# A helical minibinder on a LysR-family regulator

The surface covered by the binder was a largely hydrophobic stretch of helices and loops, bordered by charged side chains and exposed backbone. It belonged to a LysR-family regulatory helix-turn-helix protein from Alphaproteobacteria, possibly represented here by a single domain.

Target sequence: MKLSHRQIEAFRAIIESGSVTAAAELLFLTQPSVSRLLADLEAELGFALFARIGRSLTPTPEADAC

Starting 81-residue minibinder: MSESERERRRAQLTAYQESFREIADILRGGPSPETARFLARNVGVDAEDPEEAARAGARRMRRLLLRIIDAIEREKRAIDA

Folding the sequences together gives this model.
């Protein structure tokens, strides 16, 4: 597991501000950069924190999608 | 890994745990309306009432945060093993 301070700060900023846009402004980053930090955090954790940042609320089952 | 490197790594992981605990405390104390709506939309809760969805989203995120804290604790134990 290899977490980074930037990943956690992006996550905190979203929780404190209630939006990816506002979090990006607080961190002086772009929205895509914030989303990437969150995706990296989720990859390190092995589970999703926010369903809509990457895909729909429920991932398509592998049996259905391939 | 030297003892100094292990100690630095443990301290870093502890600081990360404290950050996640602080976030969980924000949610326990009642998130802002913006955060509550964000969680209702983005944490995968099933509720018809927006206020109930907001509460359910906050509770689900707190459970996820506790899982993160526990995962980091296991990582810290692996340093000591």
């Amino acid at each position: 597991m290899k977490l980074s301070h930037r990943q956690i700060e992006a996550f905190r900023a979203i929780i404190e501000s209630g939006s990816v846009t506002a979090a990006a402004e607080l961190l002086f980053l772009t929205q895509p950069s914030v989303s990437r930090l969150l995706a990296d955090l989720e990859a390190e954790l092995g589970f999703a924190l926010f369903a809509r940042i990457g895909r729909s609320l429920t991932p398509t089952p592998e049996a259905d999608a391939c | 890994m030297s003892e100094s490197e292990r100690e630095r790594r443990r301290a870093q992981l502890t600081a990360y745990q404290e950050s996640f605990r602080e976030i969980a405390d924000i949610l326990r104390g009642g998130p802002s309306p913006e955060t509550a709506r964000f969680l209702a939309r983005n944490v995968g809760v099933d509720a018809e009432d927006p206020e109930e969805a907001a509460r359910a989203g906050a509770r689900r995120m707190r459970r996820l945060l506790l899982r993160i804290i526990d995962a980091i604790e296991r990582e810290k134990r692996a340093i000591d093993a």

Binder helix 1 lay along target L3, I8, F11, R12 and I15. Helix 2 met the target loops around G18 and F50, and helix 3 covered target F11, L45, F47 and L49. All structures and effects on binding described here were computed, not measured. Each step changed the parent sequence, meaning the best binder design up to that point.

## Step 1: Y16H/E34R

Our calculations indicated that Y16H/E34R favored complex formation. In helix 1, histidine gave up the tyrosine's packing against target S4 and H5, retained L3 and I8, and hydrogen-bonded to the L3 backbone. In helix 2, arginine replaced a glutamate that had only grazed the surface, lying against target G18 and hydrogen-bonding to S19. Either new bond may have helped, and both changes were carried forward.

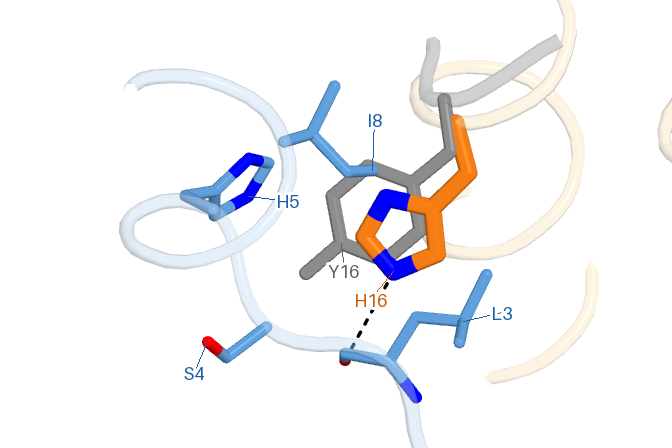
Y16H beside target L3, S4, H5 and I8, with the old side chain gray, the new one orange and target residues blue. Only one of the repeated predictions is pictured each time, with dashes for its possible hydrogen bonds; the description keeps to bonds found in a majority of the models.

## Step 2: F38H/M61F

According to the prediction, F38H/M61F made the binder far worse at holding the target. Binder F38 had spanned target I14, G18, S19, V20, F50 and I53, whereas the more polar histidine reached only G18. Phenylalanine at 61 lost the flexible methionine's contacts with target F11, L49 and F50, so both positions surrendered hydrophobic packing.

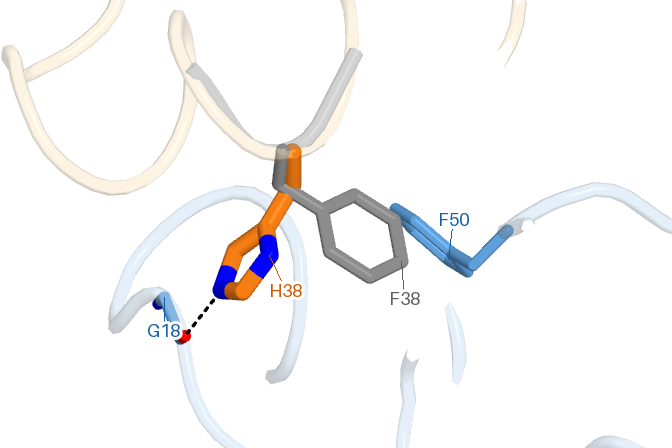
F38H near target G18 and F50, with the old binder laid onto the new pose.

## Step 3: R9M/R34N/F38E/I72F

With R9M/R34N/F38E/I72F, the modelled complex seemed more loosely bound. Glutamate at 38 touched only target G18 and L57, its charge probably ill suited to the ring's hydrophobic site. Replacing the arginines removed hydrogen bonds to target M1 and S19, while binder F72 added packing against target L3.

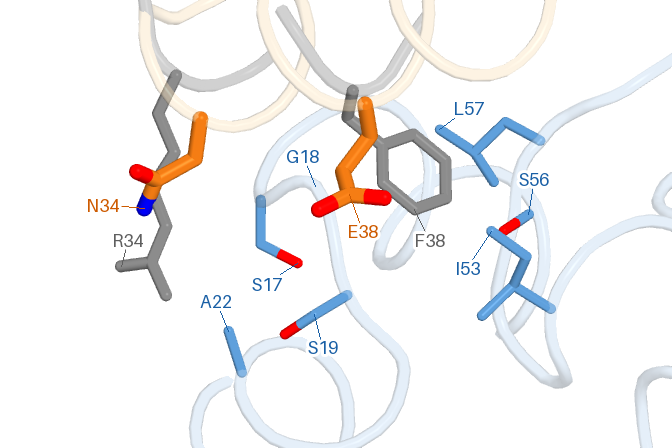
F38E and R34N among target S17, G18, S19, I53 and L57.

## Step 4: E22A/L39F/I68V/I72L

Our calculations indicated that E22A/L39F/I68V/I72L disfavored complex formation. Alanine at 22 removed a salt bridge to target R12, a plausible cost. Binder V68 still met target L45 and F47, F39 engaged target I15 and P59, and L72 added target L3, but this packing apparently did not compensate.

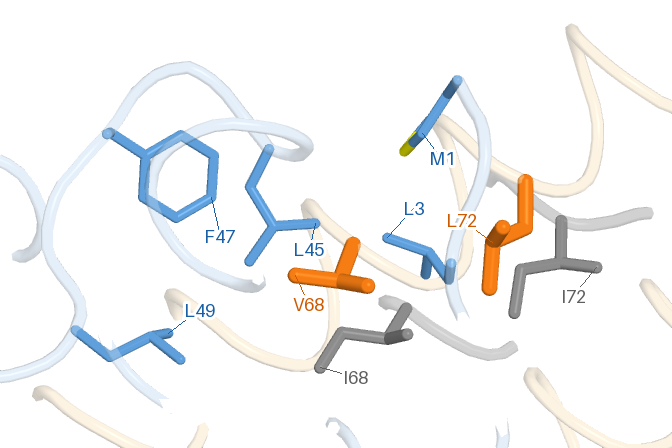
I68V and I72L beside target M1, L3, L45 and F47.

## Step 5: R41Q/E75D

R41Q/E75D was predicted to leave the binder no better or worse at holding the target. Position 41 only brushed target R52 with either residue. Aspartate at 75 traded packing against target M1 for a hydrogen bond to its backbone, and binder I72 lost contact with that methionine. The parent sequence was retained.

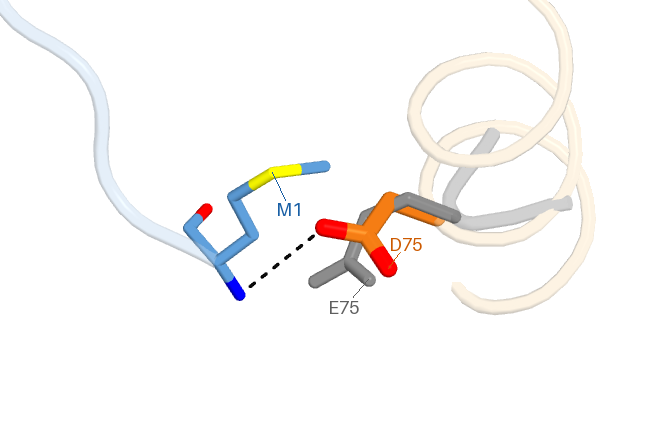
E75D beside target M1.

## Step 6: F38A/L39I

With F38A/L39I, the computed complex seemed more loosely bound. Alanine kept only target G18 from the ring's broad footprint, and hydrogen bonds to the target backbone at M1 and I15 disappeared. Position 39 was marginal before and after, which pointed to the missing ring as the likelier cause.

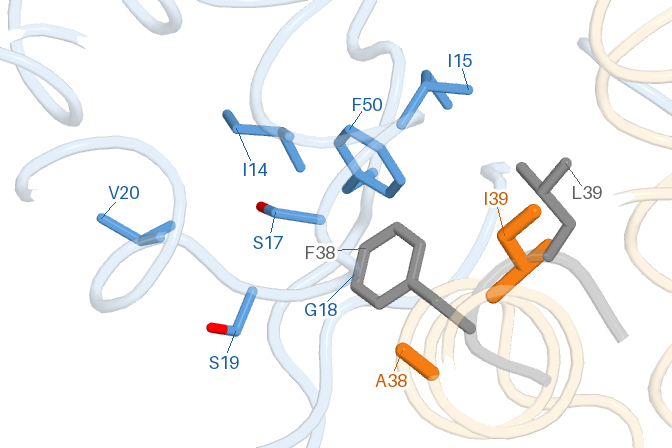
F38A and L39I among target I14, I15, G18, V20 and F50.

## Step 7: E22V/R41L/L65V/I68L

In our calculations, E22V/R41L/L65V/I68L disfavored complex formation. Valine at 22 rested against target R12 but could not pair with its charge. Binder L41 remained peripheral, V65 kept target F11, and L68 kept target L45 and F47. The salt bridge was the clearest loss, although altered side-chain fit may also have mattered.

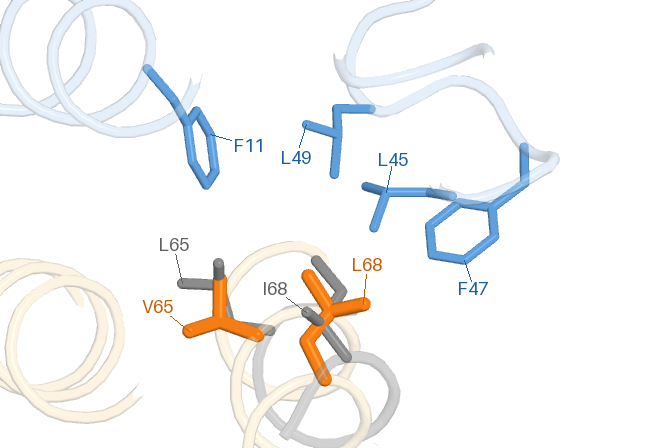
I68L and L65V facing target F11, L45, F47 and L49.

## Step 8: R41Q/A71P

According to the prediction, R41Q/A71P greatly weakened the binder's hold. The contacts explained little: position 41 lost a faint touch on target R52, and binder I72 left target M1. Since R41Q had been tolerated in step 5, the likelier cause was proline, which lacks the amide hydrogen needed within helix 3.

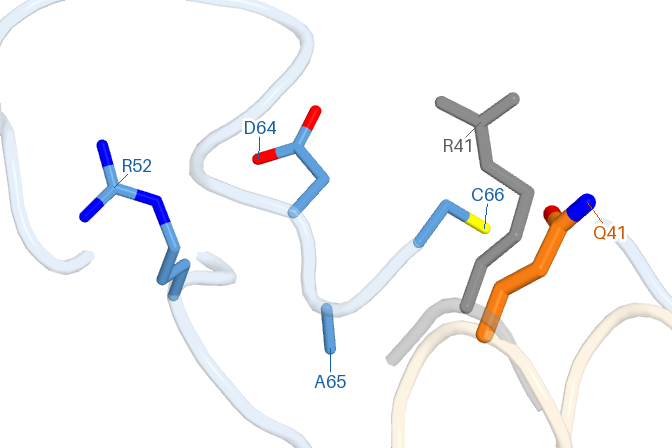
R41Q near target R52, D64, A65 and C66.

## Step 9: D70R/A71M

With D70R/A71M, the modelled complex seemed more tightly bound. Alanine at 71 had scarcely reached target M1, whereas methionine extended onto target L45 and F47. Position 70 made no lasting contact with either residue, so the added hydrophobic coverage was the more direct explanation, though it was not tested alone. Both changes entered the parent sequence.

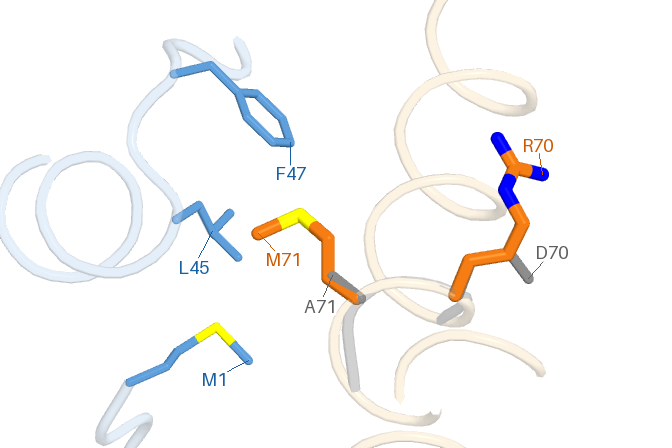
A71M and D70R with target M1, L45 and F47.

## Step 10: R9Q/I23Q/R34Y/F38M

Our calculations indicated that R9Q/I23Q/R34Y/F38M strongly disfavored complex formation. The binder could not be placed reliably, leaving its new contacts unknown. In the parent sequence, I23 had covered target F11, R12 and I15, and F38 had bridged target I14 and F50. Disturbing both may have been too costly, especially alongside the arginines that met target M1 and G18.

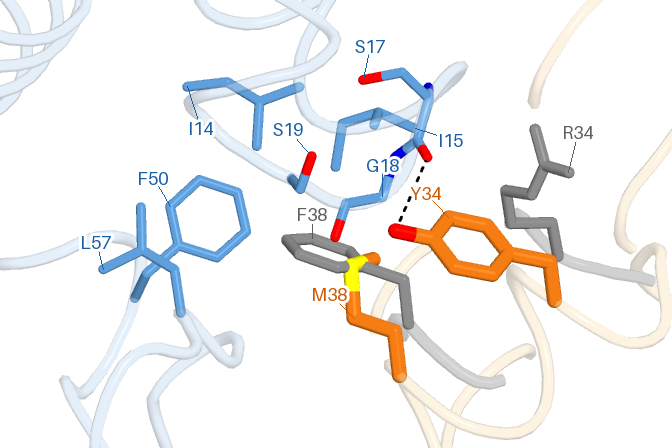
F38M and R34Y with target I14, G18, S19 and F50.

## Step 11: Q12Y/M71S

According to the prediction, Q12Y/M71S made the binder worse at holding the target. Tyrosine at 12 gained a hydrogen bond to the backbone of target L3, but the small, polar serine lost the methionine's packing against target L45 and F47. This supported the interpretation of step 9.

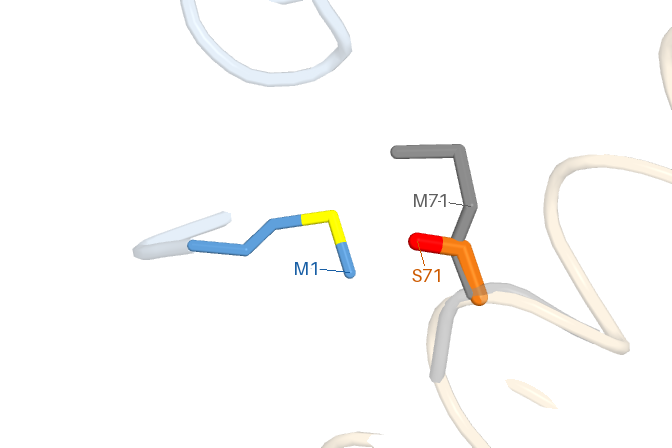
M71S near target M1, with the old binder superimposed on the new pose.

## Step 12: S19D/I26R/I68A/I72S

With S19D/I26R/I68A/I72S, the predicted complex seemed much more loosely bound. Binder D19 and R26 formed salt bridges with target R12 and E16, respectively. However, alanine at 68 largely withdrew from target L45 and F47, and serine at 72 only skimmed target M1. New charge pairs apparently could not replace the hydrophobic bulk of helix 3.

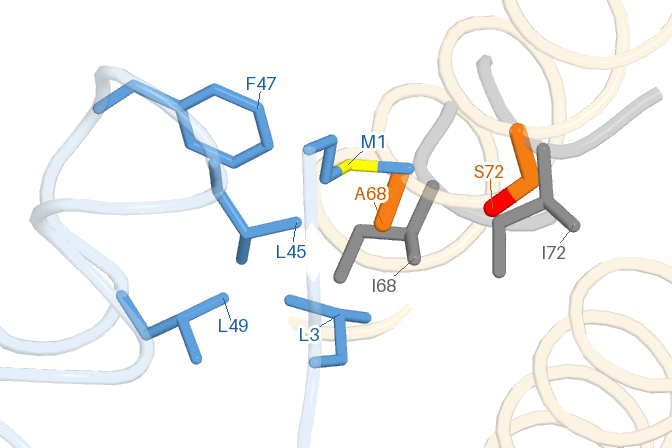
I68A and I72S opposite target M1, L3, L45 and F47.

## Step 13: S19E/L64R

Our calculations indicated that S19E/L64R was roughly neutral toward complex formation. Both positions had been marginal contacts. Binder E19 now hydrogen-bonded to target H5 and lay against I8, while binder R64 bonded to the backbone of target L49. The cost of desolvating these charges, or the separation of binder V43 from target F50, may have offset the gains. Neither change was kept.

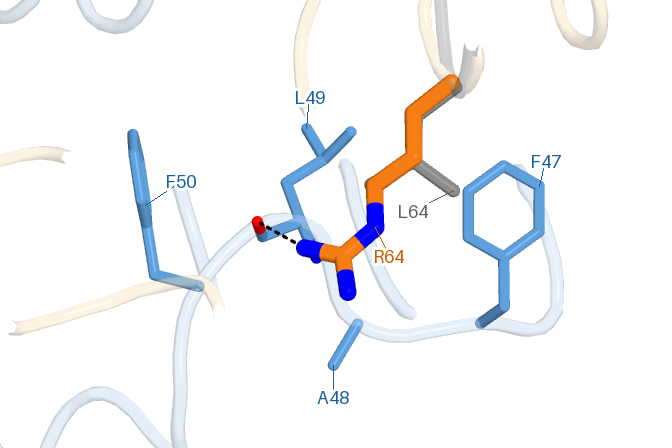
L64R beside target F47, A48, L49 and F50.

## Step 14: H16Y/I23Y/M61Y/L65V

H16Y/I23Y/M61Y/L65V was predicted to make the binder far worse at holding the target. Tyrosine at 16 recovered target S4 and H5, and valine at 65 kept target F11. Tyrosine at 23, however, lost the isoleucine's packing, while tyrosine at 61 exchanged packing against target F11 and L49 for a backbone hydrogen bond. The large rings probably fitted these two sites poorly.

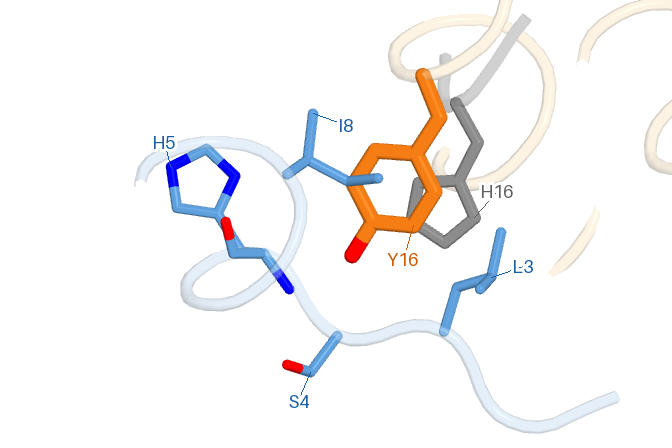
H16Y against target L3, S4, H5 and I8.

## Step 15: R9Y/L27F/N42H/L65K

With R9Y/L27F/N42H/L65K, the modelled complex seemed far more loosely bound. Positions 9 and 27 kept their partners, and histidine at 42 added packing against target I53 and a further hydrogen bond to target A51. Lysine at 65 lost contact with target F11, suggesting that a charge was unwelcome beside that ring.

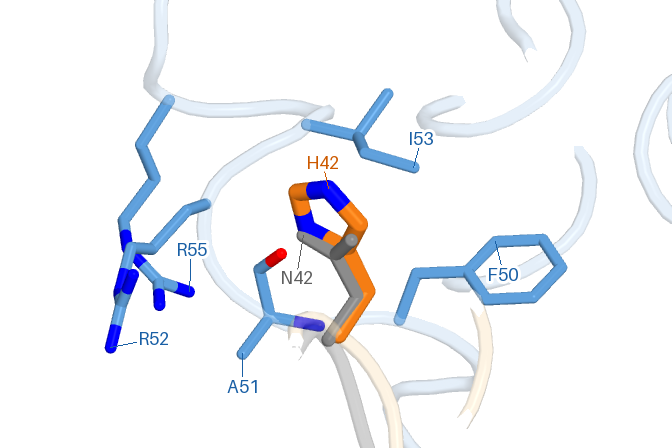
N42H alongside target F50, A51, R52 and I53.

## Step 16: I23V/L27A/I72V/E75R

By our calculations, I23V/L27A/I72V/E75R strongly disfavored complex formation. Alanine at 27 no longer reached target I15, and valine at 23 kept the same partners with less bulk. Binder V72 stayed marginal, while R75 gained target M1. Thinner packing along helix 1 was a plausible cause, though the contacts only partly explained so large a decline.

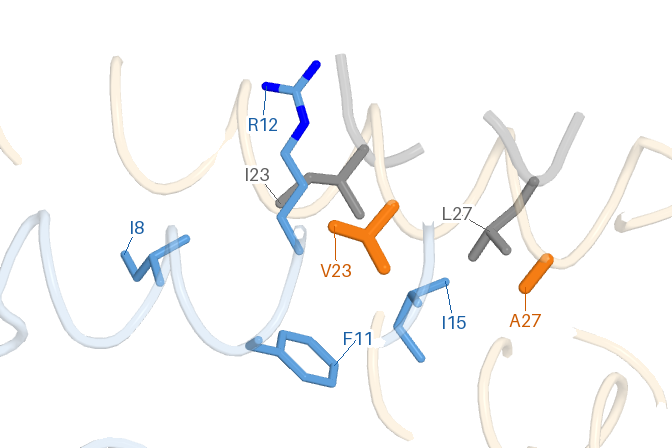
I23V and L27A facing target I8, F11, R12 and I15.

## Step 17: G29R/G57A/L64R/L65V

According to the prediction, G29R/G57A/L64R/L65V made the binder better at holding the target. Arginine at 64 lay across target F47 and L49, bonded to the L49 backbone and formed a salt bridge with target D64. Of these, only the backbone bond had appeared in step 13. Valine at 65 retained target F11. Binder R29 and A57 made no persistent target contact, although alanine may have steadied helix 3. The benefit belonged to the combination, and all four changes were carried forward.

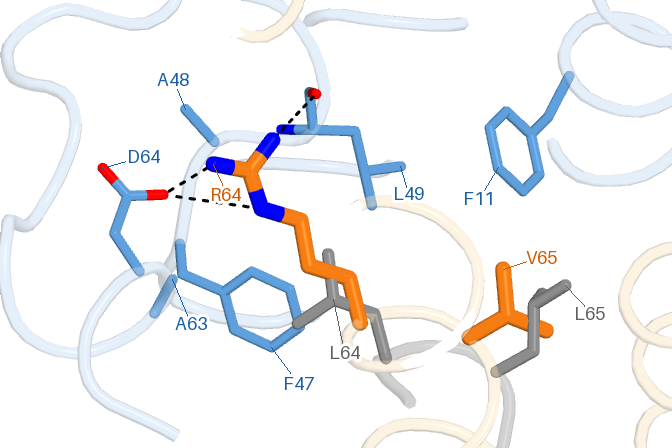
L64R and L65V with target F11, F47, L49 and D64.

## Step 18: F20V/L39F

With F20V/L39F, the computed complex seemed much more loosely bound. Valine at 20 lost the ring's contacts with target I8 and F11, meeting L3 and L45 in a shifted pose. Binder H16 also left target I8. Although F39 gained target I15 and F50, the shift suggested that F20 had helped to seat helix 1.

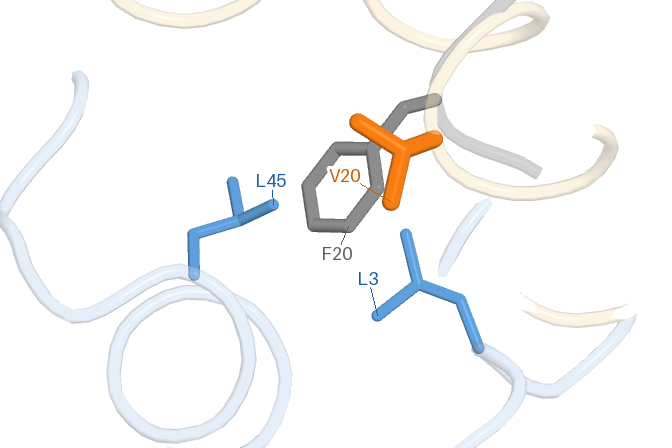
F20V near target L3 and L45, with the old binder overlaid on the new pose.

## Step 19: T35K/E75W

Our calculations indicated that T35K/E75W disfavored complex formation. Lysine at 35 still touched target I15 but lost the threonine's hydrogen bonds to the I15 and G18 backbone, which probably suited a short hydroxyl side chain. Tryptophan at 75 covered target M1 and L3, yet the backbone pairing of binder N42 with target A51 was lost.

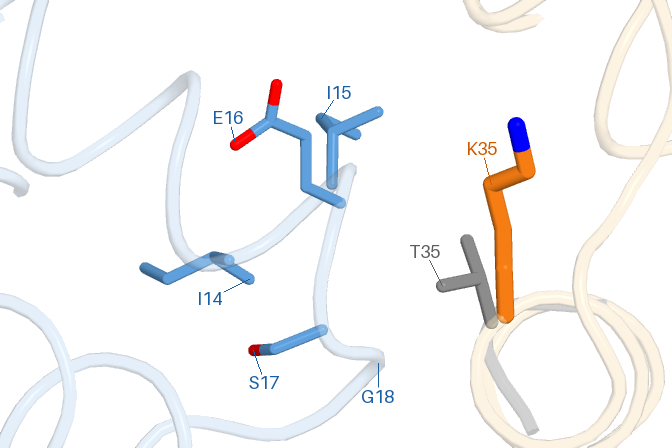
T35K beside target I14 through G18.

## What the target wants from a binder

The best design came from step 17 and was predicted to bind far better than the start, with a confidently modelled interface. It carried Y16H/G29R/E34R/G57A/L64R/L65V/D70R/A71M.

Final sequence: MSESERERRRAQLTAHQESFREIADILRRGPSPRTARFLARNVGVDAEDPEEAARAAARRMRRRVLRIIRMIEREKRAIDA

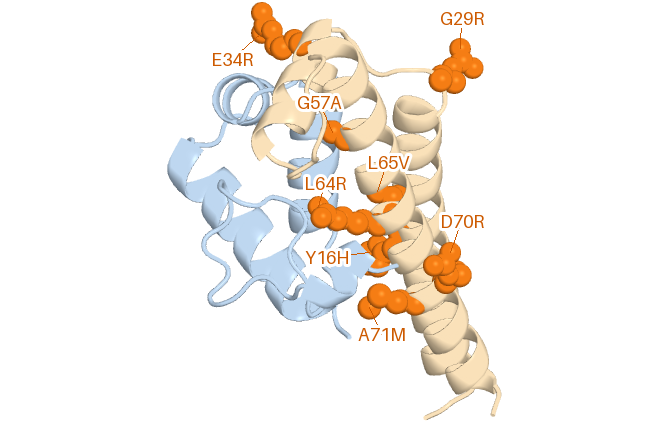
The final complex, with the target pale blue, the binder pale orange and side chains differing from the start as orange spheres.

Because changes came in groups, preferences at single positions remained inferences. The predictions favored a closely fitted hydrophobic center: binder F20 against target I8 and F11, binder I23 and L27 around target I15, and binder F38 between the target's G18 and F50 loops. On helix 3, they favored flexible M61 and leucine or valine at 65 over target F11, with binder I68 and M71 covering target L45 and F47.

At the rim, the favored designs placed polar groups against specific partners. Binder E22 paired with target R12 and, in a suitable context, binder R64 with target D64, while binder R9, H16, T35 and N42 bonded to the target backbone. The predictions went against designs that replaced F20 or F38, trimmed 27 or 68 to alanine, put rings at 23 or 61, charged 35 or 65, or introduced proline into helix 3. Extra peripheral contacts did not rescue designs that had lost central packing.